# Side-chain changes in a minibinder for a SufBD core domain

The surface covered by this binder consisted of two exposed strand edges, the sheet face beside them and a flanking helical region. It belonged to a bacterial protein, the SUF system FeS cluster assembly SufBD core domain-containing protein. The 68-residue minibinder paired its third and fourth strands with those edges through backbone hydrogen bonds. All structures and binding effects described here were computed, not measured.

Target sequence: MNLHIGSRYSRFESLSRLIGEGGRSDLLAVAVAKKQQEFDARTLQDHVSPHTASDLLYKNALDDRARTIFGGLIRVEPHAHFTDAYQKVRNLLLSDDAEANSMPGLEILADNVRCTHGATSGQLDEDELFYLRTRGIPVSVAQRLIVTGFLDEVIQRLNHPAIGDHVHRLIEEKSAA

Starting binder sequence: MTLRVDVTVYREDDDNGDATVVIVVISIVEDDDGDYLLVVAIHIARLGGGKGVEQTIRVDDRLFEFRF

Backbone model:
Amino acid sequence: MNLHIGSRYSRFESLSRLIGEGGRSDLLAVAVAKKQQEFDARTLQDHVSPHTASDLLYKNALDDRARTIFGGLIRVEPHAHFTDAYQKVRNLLLSDDAEANSMPGLEILADNVRCTHGATSGQLDEDELFYLRTRGIPVSVAQRLIVTGFLDEVIQRLNHPAIGDHVHRLIEEKSAA
Amino acid sequence: MTLRVDVTVYREDDDNGDATVVIVVISIVEDDDGDYLLVVAIHIARLGGGKGVEQTIRVDDRLFEFRF
Repeated sequence: MNLHIGSRYSRFESLSRLIGEGGRSDLLAVAVAKKQQEFDARTLQDHVSPHTASDLLYKNALDDRARTIFGGLIRVEPHAHFTDAYQKVRNLLLSDDAEANSMPGLEILADNVRCTHGATSGQLDEDELFYLRTRGIPVSVAQRLIVTGFLDEVIQRLNHPAIGDHVHRLIEEKSAA
Repeated sequence: MTLRVDVTVYREDDDNGDATVVIVVISIVEDDDGDYLLVVAIHIARLGGGKGVEQTIRVDDRLFEFRF
């Protein structure tokens, strides 16, 4: 018997189909995980019509023994010419035991396509932590400031004050815990 | 073990009359100790001339489908 307890695992799937010429679809996501939490994200950016664009930015902040898996496919269907597709995954590892895995996929069946994928994982910058500490900021607060700043690129794309404030509050509460 | 998924959809029009639709998904998977996994996903679709975007989102067992 293989049981998953919901508090440890979540699967997110996003399928974007660009079926109209000239359309654009962006996907921006953040995940904050710690303890033994696992986040599994699967995406498809499917360019069906020509002259379409898609952009994907995922940022994950992982502490303790948290793990993420990202599987992103960019598909450019036959005749979907002049496609721009971009996919970027960035992971901030807050502990030595946190892990992030990225598995990109490309299926390009058309001409004049620009497609870029980048995935990076990095730990907290010791120089940045030191700078904040010299300004009298405790280590735990300095870490929260760095995590919030890391995730803010995604939140700033959300042009809605009320939802934006709610998301900021959730991230700050999660980061303080 | 509780899954909460909040989905908000709103529309923005620019000065040229082009429409942008934004879907905000906030997913919280809470354990028995009150700790949680937080996921925020923001889908932005720009509906230029002759356009169409279909968006399917699944969080665990919950499925959301959108067509613009």

Each variant was made from, and compared with, the working design, meaning the highest-ranked sequence up to that point.

## I44Y

With I44Y, the variant was predicted to match the starting design as a binder. On binder strand 3, tyrosine kept the backbone hydrogen bond to target D26. It also packed against target D26 and L28 and hydrogen-bonded to the backbone of target R157. These extra contacts brought no clear advantage, and isoleucine was retained.

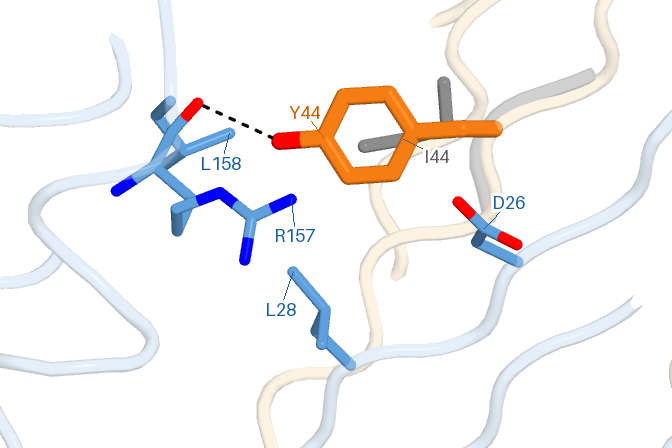
I44Y beside target D26, L28, R157 and L158, with the old side chain in gray, the new one in orange and target residues in blue. Here and below, any dashes link polar atoms that lie close in one sampled model; the description keeps to bonds found in a majority of the models.

## Y10F/H43Q

Incorporating Y10F/H43Q did not alter predicted affinity. On binder strand 1, phenylalanine still touched target H160 and I163 but no longer L158. On strand 3, glutamine stayed against target L27 but lost histidine's hydrogen bond to target S14. New packing elsewhere, including binder I42 against target L28, may have offset the losses. Neither change was kept.

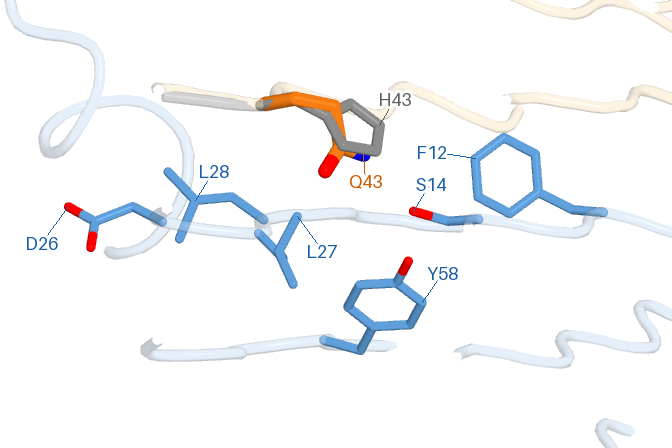
H43Q with nearby target residues, including F12, S14 and L27.

## M1S

The modelled interaction with the target benefited from M1S. Methionine at the binder's N-terminus had made no steady contact, whereas serine lay against target R8. Binder I42 also gained packing with target L28. A small polar residue may have been easier to accommodate beside the charged arginine than a long hydrophobic one. This variant became the working design.

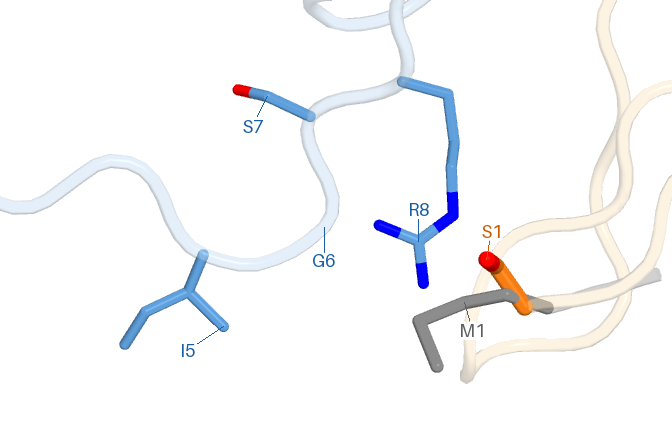
M1S near target I5, G6, S7 and R8.

## I57H

I57H was classed as affinity-reducing in the predictions. Isoleucine on binder strand 4 had packed against target F12, but histidine only grazed target F12, E13 and S14. Binder V24 also lost its contact with target L158. The phenyl ring of F12 was probably better covered by a branched hydrocarbon than by a polar imidazole, and isoleucine stayed.

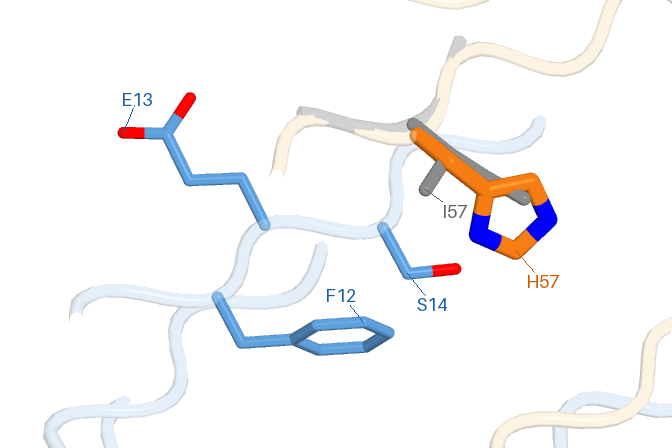
I57H beside target F12, E13 and S14.

## Y36F

For predicted binding, Y36F was a probable wash. Removing the hydroxyl from this strand 3 residue removed a hydrogen bond to the backbone of target K174. The ring still rested on K174 and now reached target E173, while the binder backbone kept its bonds to target Q37 and K174. The hydroxyl thus appeared dispensable, but the change was not adopted.

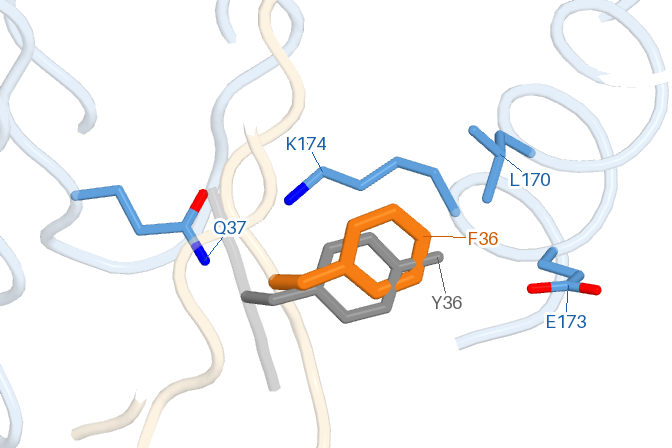
Y36F among target Q37, L170, E173 and K174.

## V22I/S27I

With V22I/S27I, the variant was predicted to outperform the working design. Both positions lay on binder strand 2. V22 had only brushed target L158, whereas I22 packed against target I163 in the helical region. S27 had lacked a steady partner, whereas I27 reached target F12 and F39 on the sheet.

Both isoleucines plausibly buried more hydrophobic surface, and their β-branched side chains suit a strand. Other contacts shifted too, including a new salt bridge from binder D33 to target K35. Neither change was tested alone, so the credit belonged to the pair, and both joined M1S in the working design.

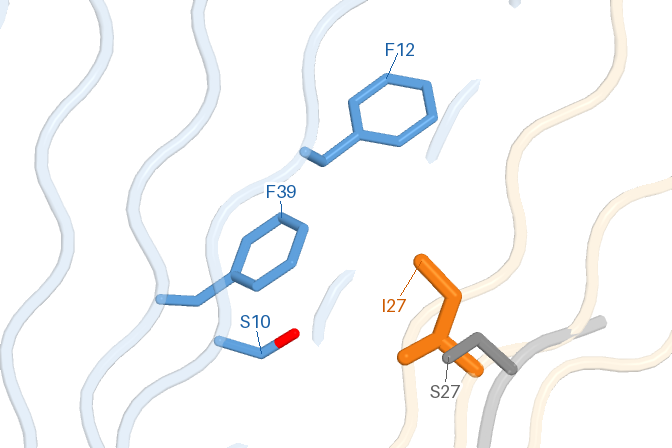
S27I with target S10, F12 and F39.

## V40W

Incorporating V40W sharply reduced predicted affinity. Valine in the middle of binder strand 3 had paired its backbone with target V30 and packed against target V30 and V167. Tryptophan lost these contacts and lay against target L170 and I171 instead. Binder Y36, I44 and D60 lost contacts as well. The indole was probably too large for the space between sheet and helix, disturbing the strand pairing itself. Valine was retained.

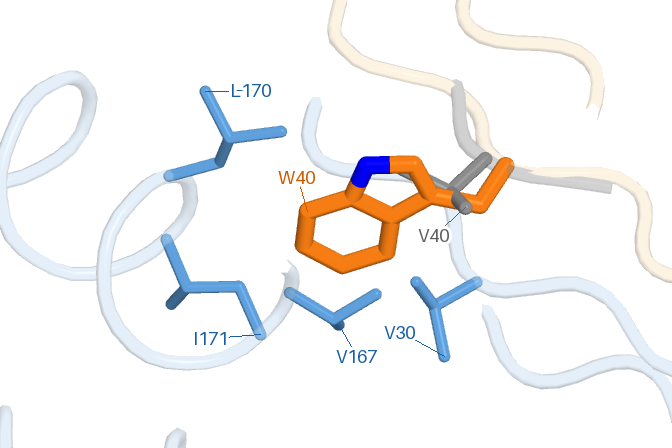
V40W among target V30, V167, L170 and I171.

## Y36R/E54D

The modelled interaction suffered with Y36R/E54D, and the pair was dropped. Arginine at binder position 36 preserved both the backbone hydrogen bond and the packing with target K174. On strand 4, aspartate kept the backbone pairing with target R17 but lost glutamate's salt bridge to R17 and its packing against target I19.

Aspartate is one methylene shorter, so insufficient reach was a plausible cause. Placing arginine beside a lysine could also have carried a cost, and this variant did not separate the two effects.

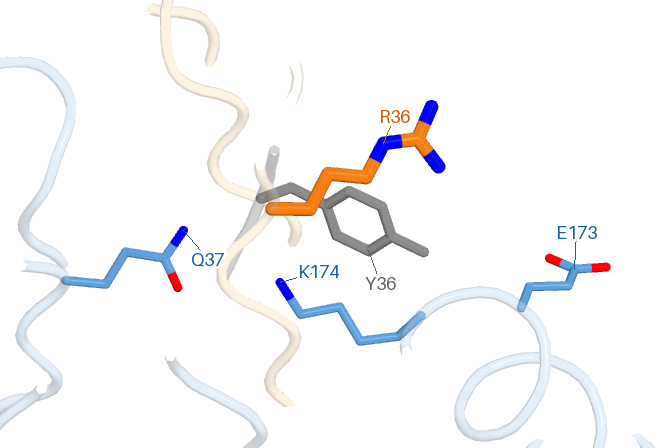
Y36R near target Q37, E173 and K174.

## A41E

A41E was classed as neutral for predicted affinity. Alanine on binder strand 3 had touched target F12, whereas glutamate lay against target L27 and hydrogen-bonded to target Y58. Binder L37, V39 and V59 picked up contacts with F12, while some packing on target F39 and the bond from binder H43 to target S14 disappeared. Gains and losses seemed to cancel, and alanine stayed.

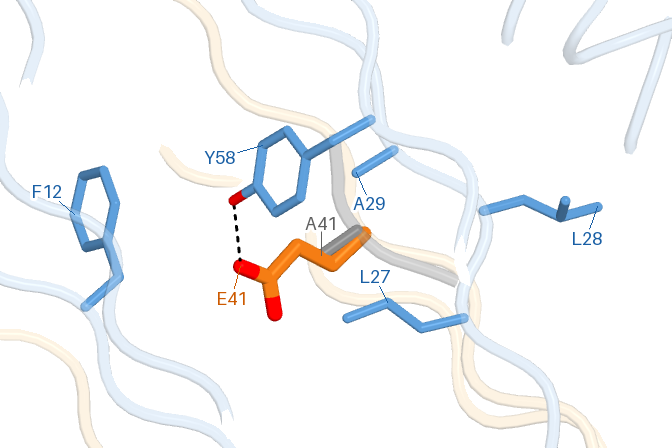
A41E with nearby target residues, including F12, L27 and Y58.

## A41V

A41V made little difference to computed binding. Valine kept the contact with target F12 and extended it to target L27 and A29. As with glutamate, binder position 41 accepted a larger side chain without a clear reward, so the working design was left alone.

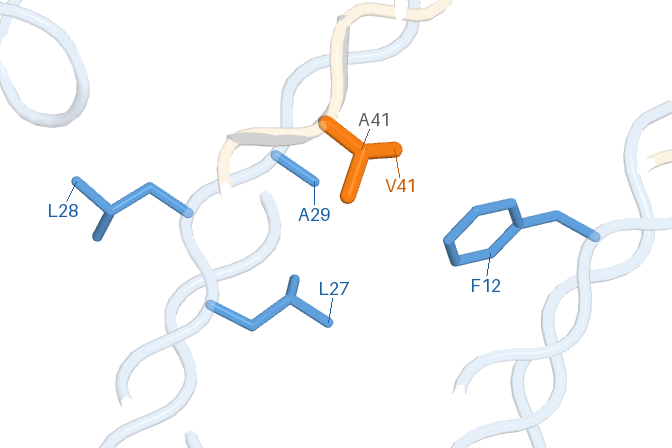
A41V beside target F12, L27, L28 and A29.

## Y36D

With Y36D, the variant was expected to bind about as well as the working design. Aspartate gave up tyrosine's contacts with target K174 and formed a backbone hydrogen bond with target K34 instead. The change was not kept. Tolerance of both phenylalanine and aspartate here suggested that E54D had been the costly half of Y36R/E54D, although a penalty specific to arginine remained possible.

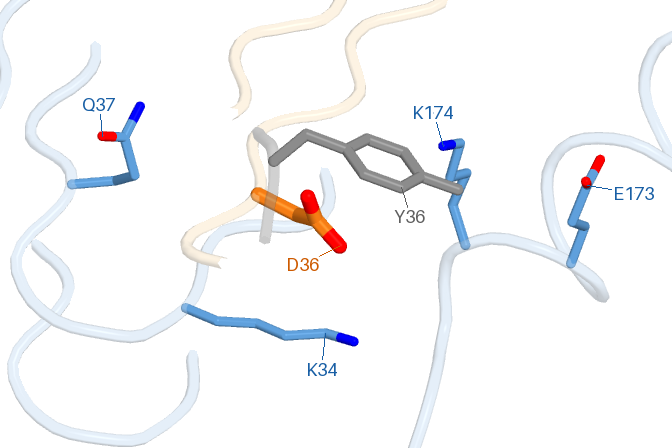
Y36D among target K34, Q37, E173 and K174.

## K51R

Incorporating K51R left predicted affinity essentially unchanged. Lysine in this binder loop had touched target G20 and E21, while arginine touched only G20. The positive charge was conserved, and neither residue formed a salt bridge with E21, which may explain the indifference. Lysine remained.

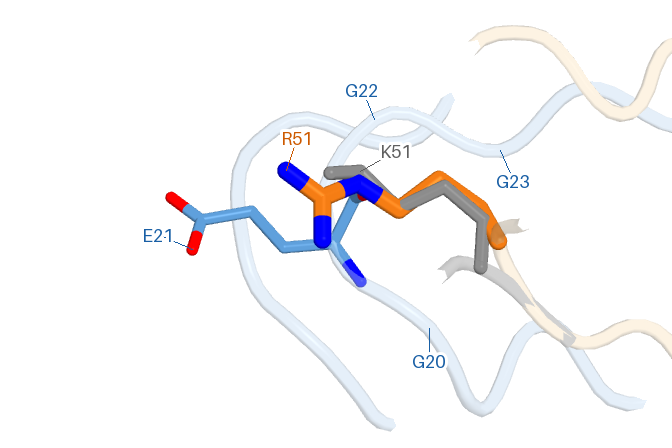
K51R beside the target loop of G20, E21, G22 and G23.

## D33E

The modelled strength of the interaction was unaffected by D33E. Aspartate in this binder loop had formed a salt bridge with target K35, whereas glutamate found no steady partner. Salt bridges between loops often contribute little because water competes for both charges, and that may have applied here. The change was not carried forward.

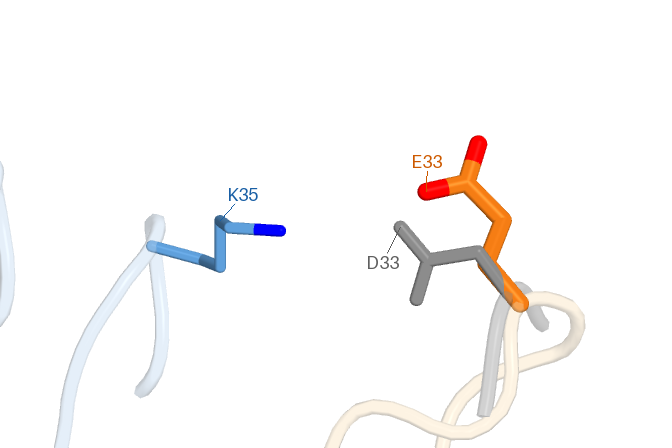
D33E near target K35.

## D6E

The predictions marked D6E as affinity-neutral. Neither acid at this position on binder strand 1 made a lasting contact with the target. Some packing shifted elsewhere, but a conservative change away from the interface offered little reason for a difference, and aspartate was retained.

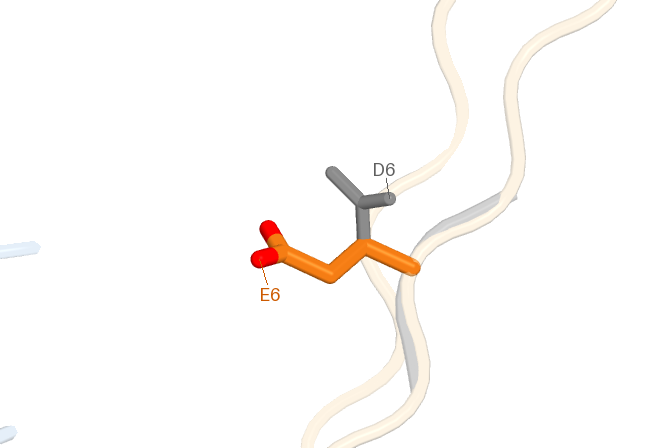
D6E on the binder, with no target residue close enough to be drawn.

## G48P

For predicted binding, G48P was an improvement. Glycine in the loop between binder strands 3 and 4 had made no steady contact, whereas proline rested against target G22 and G23. Glycines leave their backbone accessible to a compact ring, and proline may also have stiffened the binder loop in a suitable shape. Although the hydrogen bond from binder E12 to target H160 and the salt bridge from binder D31 to target R8 were lost, G48P entered the working design.

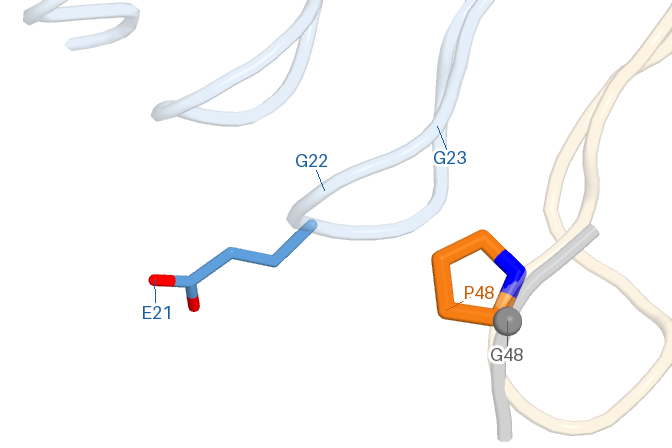
G48P beside target E21, G22 and G23.

## I26V

With I26V, the variant was predicted to equal the working design. Both side chains reached from binder strand 2 to target L170 on the helix. Valine preserved the β-branching and the hydrophobic contact, so isoleucine's extra carbon apparently mattered little. The change was not adopted.

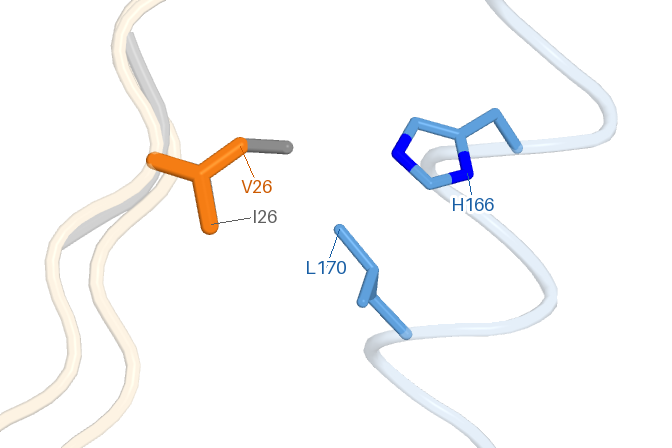
I26V near target H166 and L170.

## T56I/D60N

Incorporating T56I/D60N had no clear effect on predicted affinity. Binder position 56, on strand 4, paired with target L15 through its backbone, which isoleucine also did. In the following loop, asparagine kept the hydrogen bonds to the backbone of target R11 but lost aspartate's hydrogen bond and packing with target S10. The preserved backbone pairing may have been what counted, and neither change was kept.

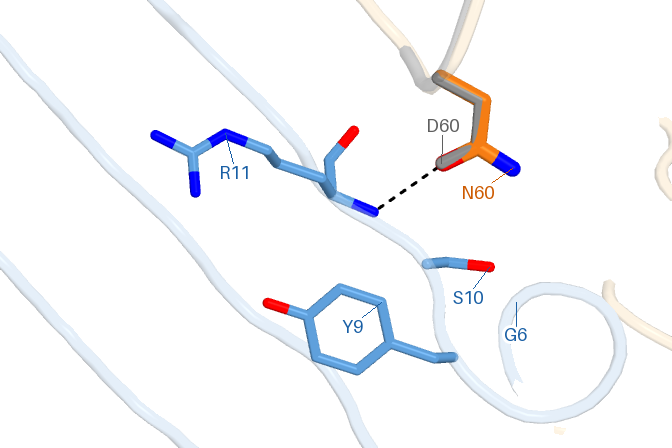
D60N with target G6, Y9, S10 and R11.

## The combined design: M1S/V22I/S27I/G48P

The highest-ranked design carried M1S, V22I, S27I and G48P. It was predicted to bind far better than the starting design, and its interface was modelled with confidence. Binder S1 no longer held a steady contact with target R8 in this structure, so that contact was an uncertain explanation for the benefit of M1S.

Final binder sequence: STLRVDVTVYREDDDNGDATVIIVVIIIVEDDDGDYLLVVAIHIARLPGGKGVEQTIRVDDRLFEFRF

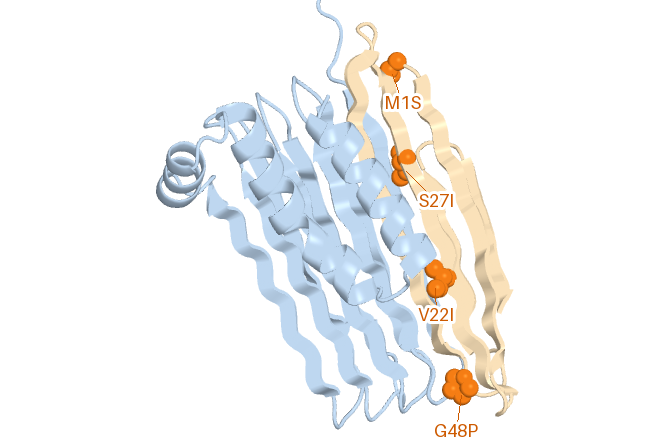
The whole final complex, with the target in pale blue, the binder in pale orange and side chains that differ from the start as orange spheres.

## What the predictions favored

The predictions favored a binder that paired with both target strand edges. Binder L38, V40, I42, I44 and R46 ran along target V32 to R24, while binder G52, E54, T56, R58 and D60 ran along target G20 to R11.

Around this framework, they favored branched hydrophobic side chains: a compact valine at binder position 40 against target V30 and V167, isoleucine at 57 against target F12, and the isoleucine pair at 22 and 27 against target I163, F12 and F39. Proline at binder position 48 suited the target's glycine loop, and serine was preferred to methionine at the N-terminus. Glutamate, long enough to reach target R17 and I19, was the safer choice at binder position 54.

The changes to avoid were a bulky ring at binder position 40, a polar residue such as histidine at 57, and the Y36R/E54D combination. Binder positions 6, 26, 33, 41, 44 and 51 tolerated the replacements tried, and added contacts at 41 and 44 were not enough to improve predicted binding.